# Variants of an antibody Fv against ribosomal silencing factor RsfS

The target is ribosomal silencing factor RsfS from Verrucomicrobiota.

Target sequence: MGPEAEIVMSEDQTEKMLRSCCEALNSKKAEDIKILKMGDMCSIADYFIIATGTSQPHLKALNRSLEASLKDIGAELLGKERYRPSDWAVTDAIDVVIHVFSREAREFYALESLWKDAESLDVSQFLNQEDAVSSEA

Starting Fv, with heavy (HC) and light (LC) chains each numbered sequentially: VH: EVQLVQSGAEVKKPGSSVKVSCKASGGTLLLDTVSWVRQAPGQGLEWMGGIVPIFLTTNYAQKFQGRVTITADESTSTAYMELSSLRSEDTAVYYCARDSIKLNENTSSWGQGTLVTVSS VL: NFMLTQPHSVSESPGKTVTISCTRSSGSIGRYDVYWYQQRPGSAPTTVIYRNNKRPSGVPDRFSGSIDSSSNSASLTISGLKTEDEADYYCQSKDDSRLLVVFGGGTKLTVL

Structure prediction before any mutation:
Amino acid sequence: MGPEAEIVMSEDQTEKMLRSCCEALNSKKAEDIKILKMGDMCSIADYFIIATGTSQPHLKALNRSLEASLKDIGAELLGKERYRPSDWAVTDAIDVVIHVFSREAREFYALESLWKDAESLDVSQFLNQEDAVSSEA
Amino acid sequence: EVQLVQSGAEVKKPGSSVKVSCKASGGTLLLDTVSWVRQAPGQGLEWMGGIVPIFLTTNYAQKFQGRVTITADESTSTAYMELSSLRSEDTAVYYCARDSIKLNENTSSWGQGTLVTVSS
Amino acid sequence: NFMLTQPHSVSESPGKTVTISCTRSSGSIGRYDVYWYQQRPGSAPTTVIYRNNKRPSGVPDRFSGSIDSSSNSASLTISGLKTEDEADYYCQSKDDSRLLVVFGGGTKLTVL
Repeated sequence: MGPEAEIVMSEDQTEKMLRSCCEALNSKKAEDIKILKMGDMCSIADYFIIATGTSQPHLKALNRSLEASLKDIGAELLGKERYRPSDWAVTDAIDVVIHVFSREAREFYALESLWKDAESLDVSQFLNQEDAVSSEA
Repeated sequence: EVQLVQSGAEVKKPGSSVKVSCKASGGTLLLDTVSWVRQAPGQGLEWMGGIVPIFLTTNYAQKFQGRVTITADESTSTAYMELSSLRSEDTAVYYCARDSIKLNENTSSWGQGTLVTVSS
Repeated sequence: NFMLTQPHSVSESPGKTVTISCTRSSGSIGRYDVYWYQQRPGSAPTTVIYRNNKRPSGVPDRFSGSIDSSSNSASLTISGLKTEDEADYYCQSKDDSRLLVVFGGGTKLTVL
């Protein structure tokens, strides 16, 4: 497998991860899904996905849905389920890191402000037409 | 500039454990990677493992898997490395080192080192 | 796993230029950032180059880093050598999974 083939396969896997995560979050009714393309601004990930859950059970359901969806596409996940404190869940898929917060924790930690210069991508890019119509409802 | 200050030297008996601390001064470790690196007398640098405090994700060198535990306490901006089942060949200077996960900042730095001597 | 190979020692006269190589055994040297550390006897390492070619504040501009994809290596170049540059120098890189950090074996620089 040559370097060009590796690059194409890696980009395909990253797009699969973004699509899988966005579909999982949308289907479980996560609020305010935001995708940040980290580019040269972050050493540990290429993308952050940030979303809000409305309760502790909702945060757990979102996290479990993300892990299941990522495993279904063969993504490698680092570590076990992590909660910091109980209102912030992180799913670390190496190139894509997903943060699910309560509304209050999202505002307190303000990760979006820390990377305010990062390109924000529209979540609709990663949903199929059926999912995109449903998320707008 | 964030400076790393490590706990003091320790003398340990074989079979015991040691826990070394690494405290950030003038800032936080939340947006860093923190590595633990050791150097036996007359030897090169050997990576033991690291932590990403914002995610609490840890990674360990296979040589140390099962004997090393790395943790972080965000309220005190302190990282810890605990090495168990000590042997004489674990005698070394233990360093913590940090680097920012936010690439538009220059935050790379090392602690002063902690000598751990394992002798009977 | 991969290895980073450095020459065991290099020497050069004050005022001259020295280059220390760091060759990666597998995977592309350019895929992950390379760091360079200076360690004087009895002291902790300090970072002299980060992210291939960038200098931390306080590091003289006579220190520079570069990547050579054709030889799959990184280089630390020190121009205008001073006796205070006499130290051990280590390169560092990561593997494809970001899960393993590797140091080179170190190079002893002697300034004659």

Every structure and every effect on binding described here is predicted by computation, not measured.

## Step 1: LC S97R

LC Ser97, in CDR-L3, only grazes target Ile94. With arginine in its place, the variant outperforms the starting design in silico and becomes the reference, the design on which further swaps are made and judged.

The arginine lies against target Ile44, Ala45 and Ile94 and forms salt bridges with target Asp46 and Asp95. Its neighbour, LC Arg98, gains a salt bridge to target Glu76. Arginine probably suits this site because its long stem can cover nonpolar surface while its charged tip reaches the acidic loop residues.

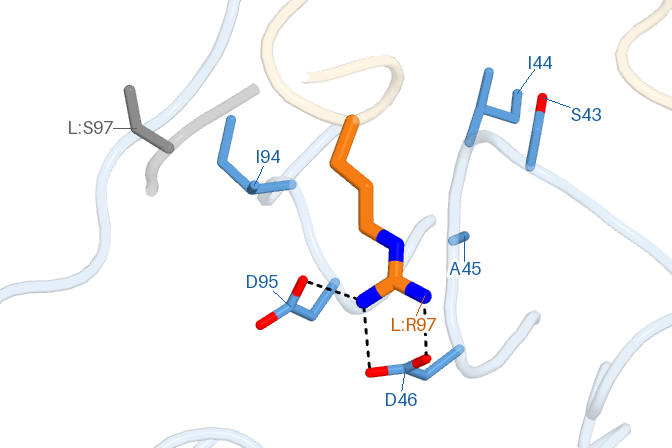
LC S97R among target Ile44, Asp46, Ile94 and Asp95, with the old binder laid onto the new pose, the old side chain gray, the new one orange and target residues blue. In every panel, a dashed line is a polar contact in that particular model; the text counts only contacts that most of the models share.

## Step 2: LC L99H

Histidine replaces LC Leu99, a CDR-L3 residue that rests on target Leu78. In silico the variant performs about as well as the reference, which stays unchanged.

The histidine makes only glancing contact with target Ile44 and Asp92. Since the leucine can go without evident cost, its contact with the target seems to contribute little.

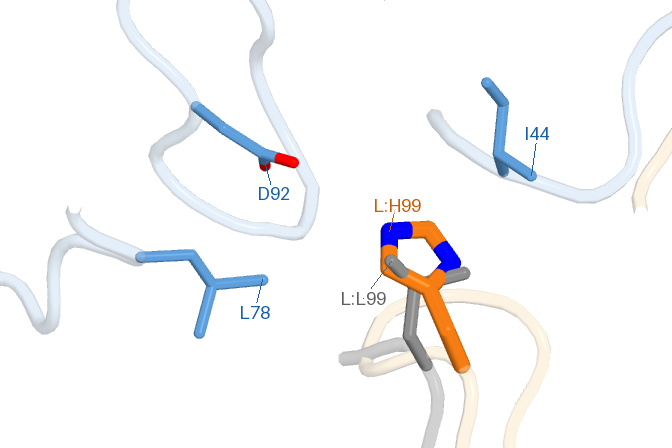
LC L99H with target Ile44, Leu78 and Asp92.

## Step 3: HC P53Q

In CDR-H2, the backbone of HC Pro53 is hydrogen-bonded to target Arg84. A swap to glutamine leaves performance in silico essentially level and is not carried forward.

The glutamine merely brushes target Arg84, and the hydrogen bond is gone, which suggests that the interface does not depend on it.

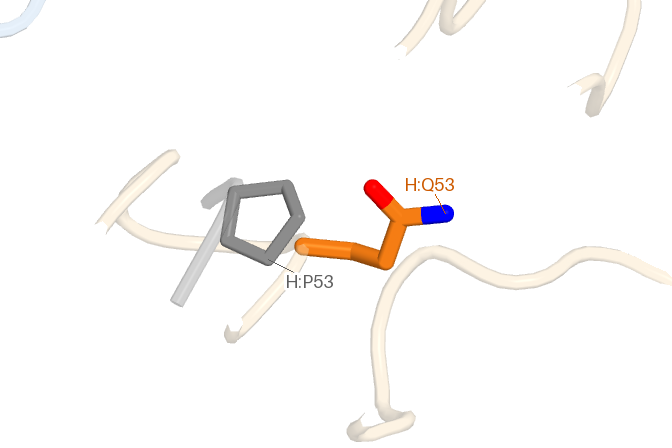
HC P53Q, with no target residue close enough to be drawn.

## Step 4: LC R97G

Glycine removes the side chain of LC Arg97, which touches target Ile44, Ala45 and Ile94 and pairs with target Asp46 and Asp95. This variant underperforms the reference in silico.

Only faint contact with target Ile44 and Ile94 remains. The lost salt bridges and packing are the likely cause, and glycine may also loosen the loop.

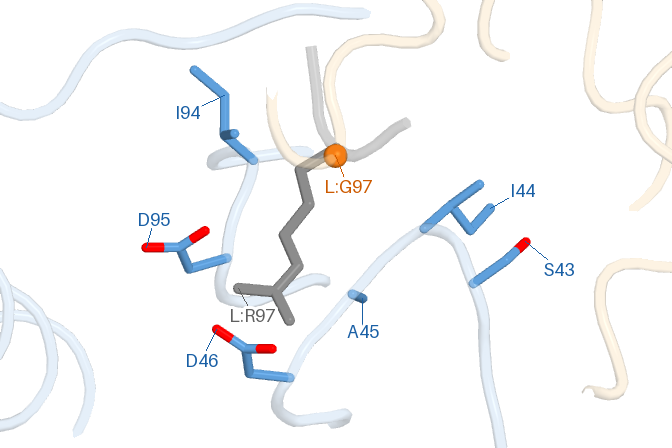
LC R97G beside target Ile44, Ala45, Asp46, Ile94 and Asp95.

## Step 5: LC R97W

The same arginine, with its nonpolar contacts and its bridges to target Asp46 and Asp95, gives way to a large, uncharged tryptophan. The result underperforms in silico, so arginine stays.

The tryptophan settles elsewhere, on target Glu76 and Leu78, and its neighbours rearrange. LC Asp96 leaves target Ser43, while LC Arg98 trades target Glu76 and Ile94 for contacts with Ile44 and a salt bridge to Asp92. Bulk apparently cannot substitute for a positive charge that reaches the aspartates.

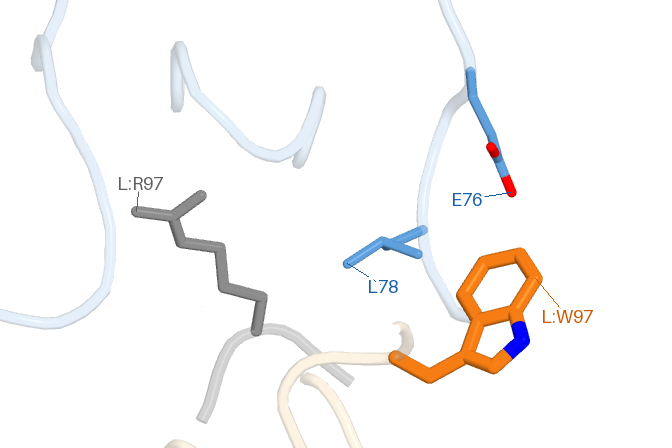
LC R97W with target Glu76 and Leu78, the old binder laid onto the new pose.

## Step 6: HC F55T

HC Phe55, in CDR-H2, presses against target Ile44, Phe48 and His99 in the reference and is swapped for the much smaller threonine. The variant outperforms the reference in silico by a wide margin and takes its place.

The threonine sits on target Val90, in a strand, and the adjacent HC Ile54 now reaches target His99. One plausible reading is that the aromatic ring, for all its contacts, crowds this surface, and that a compact residue lets the loop fit the strands better.

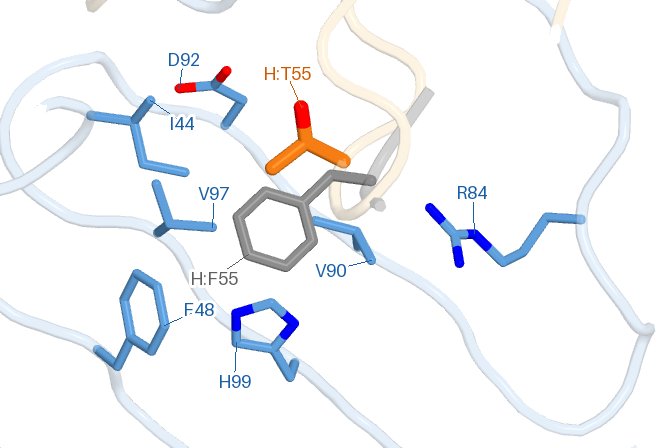
HC F55T among target Ile44, Phe48, Val90, Val97 and His99.

## Step 7: HC P53V

HC Pro53, still hydrogen-bonded through its backbone to target Arg84, is changed to valine. In silico this design outperforms the reference, and the swap is carried forward.

The valine has no stable contact with the target, so the contacts do not explain the gain. Glutamine also gave up the hydrogen bond, without benefit, though in a loop that still held HC Phe55. An effect of valine on loop shape is possible.

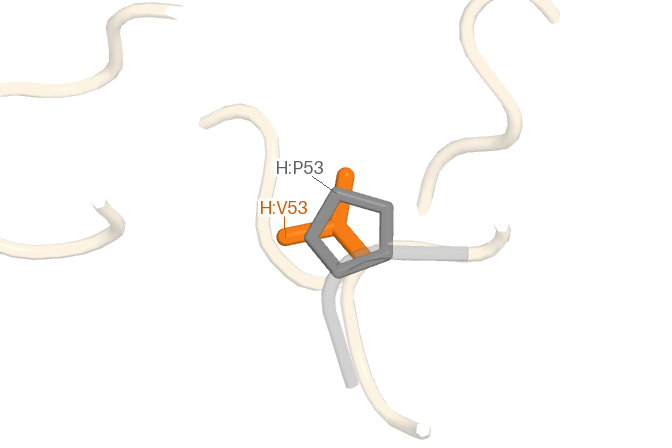
HC P53V, with no target residue near enough to appear.

## Step 8: LC R97E

Glutamate reverses the charge of LC Arg97, the partner of target Asp46 and Asp95. The variant underperforms severely in silico and is set aside.

No reliable pose is predicted, so its contacts cannot be described. Repulsion between the glutamate and the target's aspartates is a reasonable inference.

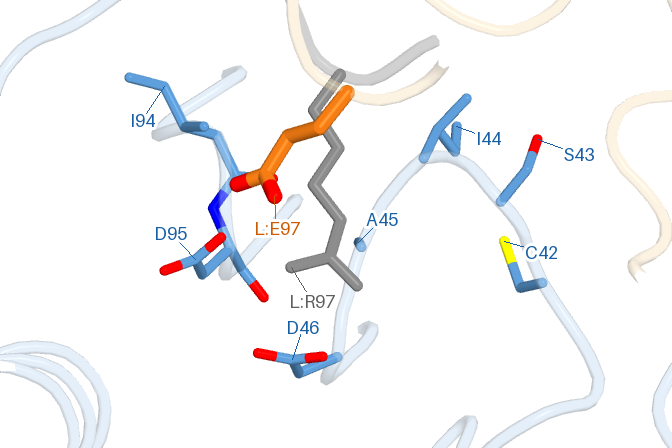
LC R97E laid onto the earlier design's pose, near target Ile44, Asp46, Ile94 and Asp95.

## Step 9: HC I101L

HC Ile101, in CDR-H3, shares a backbone-to-backbone hydrogen bond with target Ser43 and nestles against target Ile44 and Trp115. With its isomer leucine, the design underperforms the reference in silico.

Leucine keeps the hydrogen bond and the contact with target Ile44 but loses target Trp115, and LC Asp96 loses its hydrogen bond to target Ser43. Moving the side-chain branch one carbon outward appears to spoil the fit.

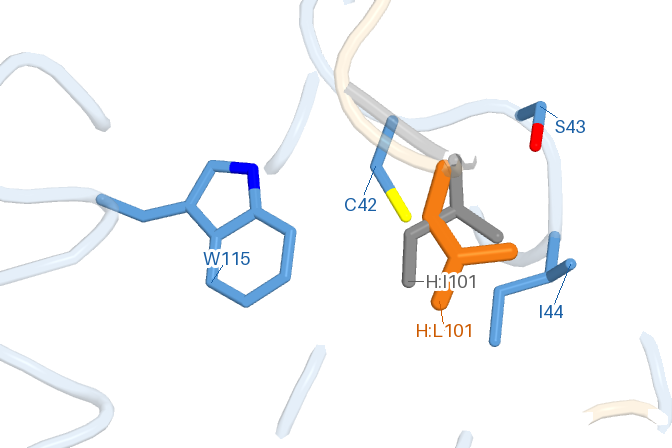
HC I101L with target Cys42, Ser43, Ile44 and Trp115.

## Step 10: HC I101V

Valine shortens HC Ile101 by one carbon where it meets target Ser43, Ile44 and Trp115. The two designs are roughly tied in silico, and the reference keeps isoleucine.

Valine preserves the backbone bond and the packing against target Ile44 and Trp115. Like isoleucine it branches at the beta carbon, so that shape may matter more here than length.

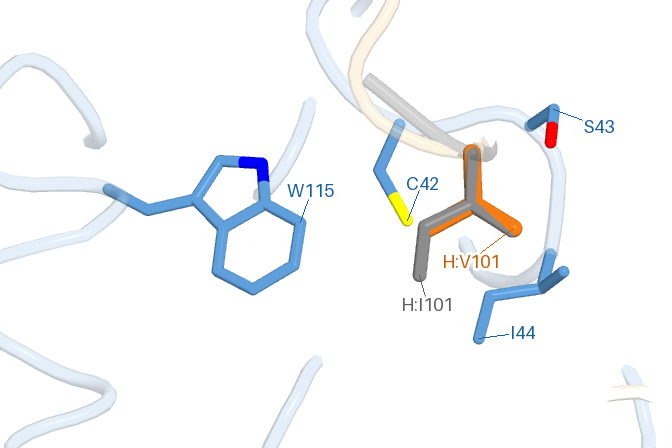
HC I101V beside target Ser43, Ile44 and Trp115.

## Step 11: HC T57K

Lysine is placed in CDR-H2 at HC Thr57, which touches target Leu78 and hydrogen-bonds to target Asp92. The swap makes no appreciable difference in silico and is not retained.

The lysine lies along target Asp92 and forms a salt bridge with it, but no longer touches target Leu78. The gain and the loss may cancel, so a new salt bridge need not improve predicted binding.

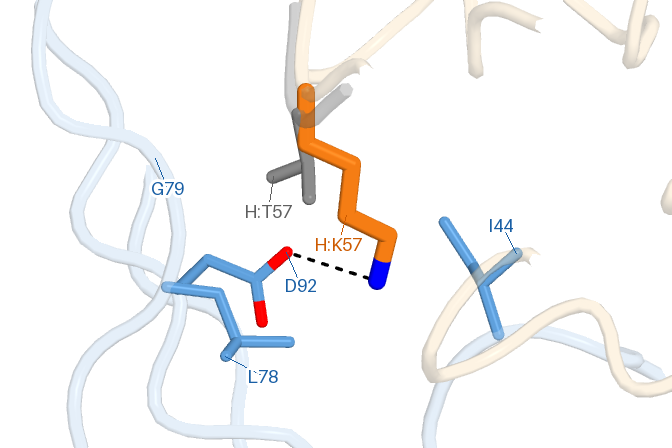
HC T57K with target Ile44, Leu78, Gly79 and Asp92.

## Step 12: LC R97S

LC Arg97, spanning target Ile44, Ala45, Ile94 and the nearby aspartates, reverts to the starting serine. In silico, the reverted design greatly underperforms the reference.

Serine holds no lasting contact with the target. LC Asp96 also loses its hold on target Ser43, and LC Arg98 its bridge to target Glu76. The arginine thus seems to anchor this stretch of CDR-L3, a role that the CDR-H2 swaps do not replace.

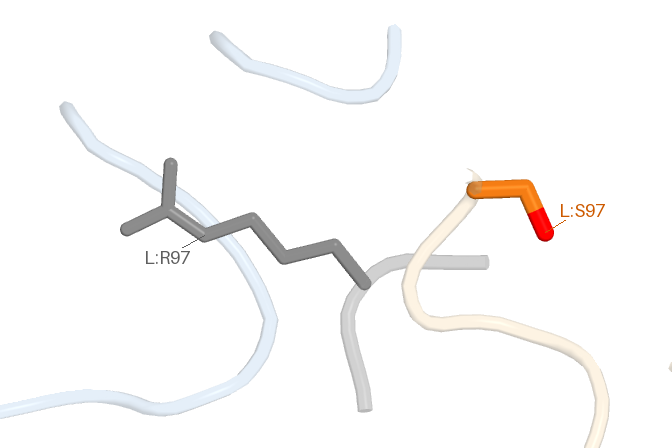
LC R97S, with the old binder laid onto the new pose and no target residue close enough to be drawn.

## Step 13: LC R97Y

Tyrosine, aromatic and neutral, replaces LC Arg97 at its site between target Ile44, Ala45, Asp46, Ile94 and Asp95. This variant underperforms in silico by a large margin.

The Fv adopts a different pose, in which the tyrosine meets target Asp87, Ala105 and Tyr109 and makes a backbone hydrogen bond to the last of these. As with tryptophan, the ring does not take over the arginine's site, probably because it cannot pair with the aspartates.

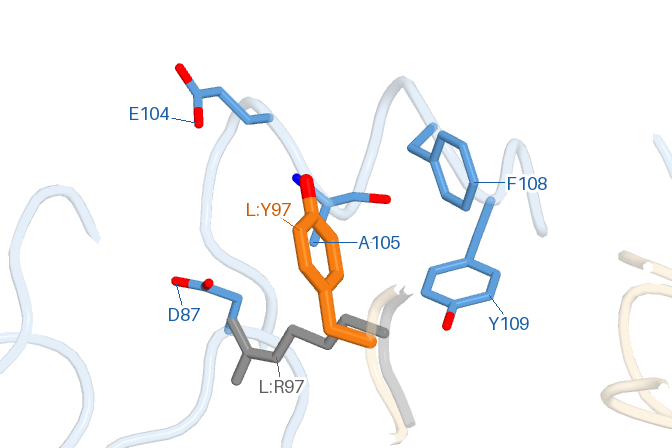
LC R97Y with target Asp87, Ala105 and Tyr109, the old binder laid onto the new pose.

## Step 14: HC I101P

HC Ile101, bonded to the backbone of target Ser43 and in contact with target Ile44 and Trp115, becomes proline. The design strongly underperforms the reference in silico.

Proline retains the backbone bond and the contact with target Ile44 but, like leucine, loses target Trp115. That shared loss does not explain the larger penalty, which may reflect the constraint that proline's ring places on CDR-H3.

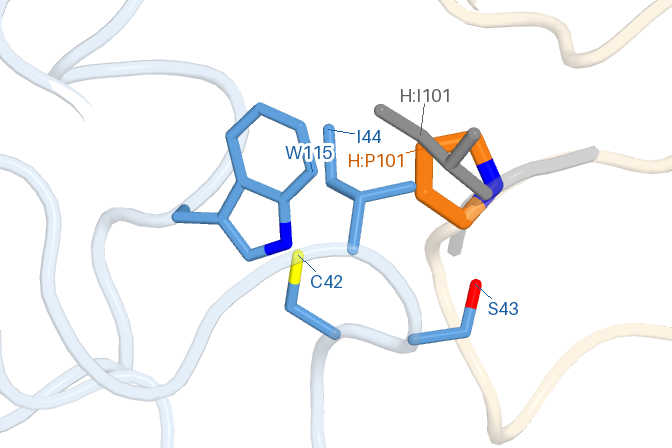
HC I101P among target Cys42, Ser43, Ile44 and Trp115.

## LC S97R + HC F55T + HC P53V

The best design is the reference established in step 7. It carries these three swaps and far outperforms the starting Fv in silico, with a confidently predicted interface.

Final sequence: VH: EVQLVQSGAEVKKPGSSVKVSCKASGGTLLLDTVSWVRQAPGQGLEWMGGIVVITLTTNYAQKFQGRVTITADESTSTAYMELSSLRSEDTAVYYCARDSIKLNENTSSWGQGTLVTVSS VL: NFMLTQPHSVSESPGKTVTISCTRSSGSIGRYDVYWYQQRPGSAPTTVIYRNNKRPSGVPDRFSGSIDSSSNSASLTISGLKTEDEADYYCQSKDDRRLLVVFGGGTKLTVL

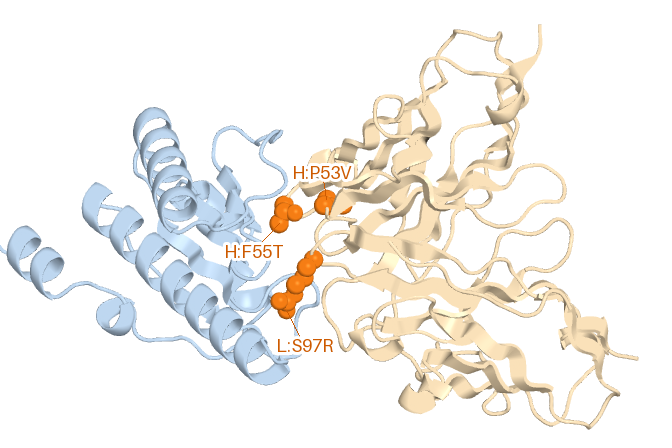
The whole final complex, with the target pale blue, the binder pale orange and the side chains that differ from the start as orange spheres.

## What the predictions favor against RsfS

The clearest preference is for arginine at LC 97, covering target Ile44, Ala45 and Ile94 while pairing with target Asp46 and Asp95. At HC 101, the predictions favor a beta-branched hydrophobic residue, isoleucine or valine, that touches target Ile44 and Trp115. In CDR-H2 they favor compact threonine at HC 55, against target Val90, and valine at HC 53, whose benefit appears indirect. HC 57 accepts threonine or lysine, and LC 99 leucine or histidine.

Other parts of the modelled interface are not varied, so their preferences are untested. These include HC Ile54 on target Trp88, His99 and Leu111, HC Lys102 on target Leu114 and Trp115, and HC Leu103 along the target loop from Asp40 to Ser43.

The predictions argue against small, aromatic or acidic residues at LC 97, leucine or proline at HC 101, and the bulky phenylalanine at HC 55.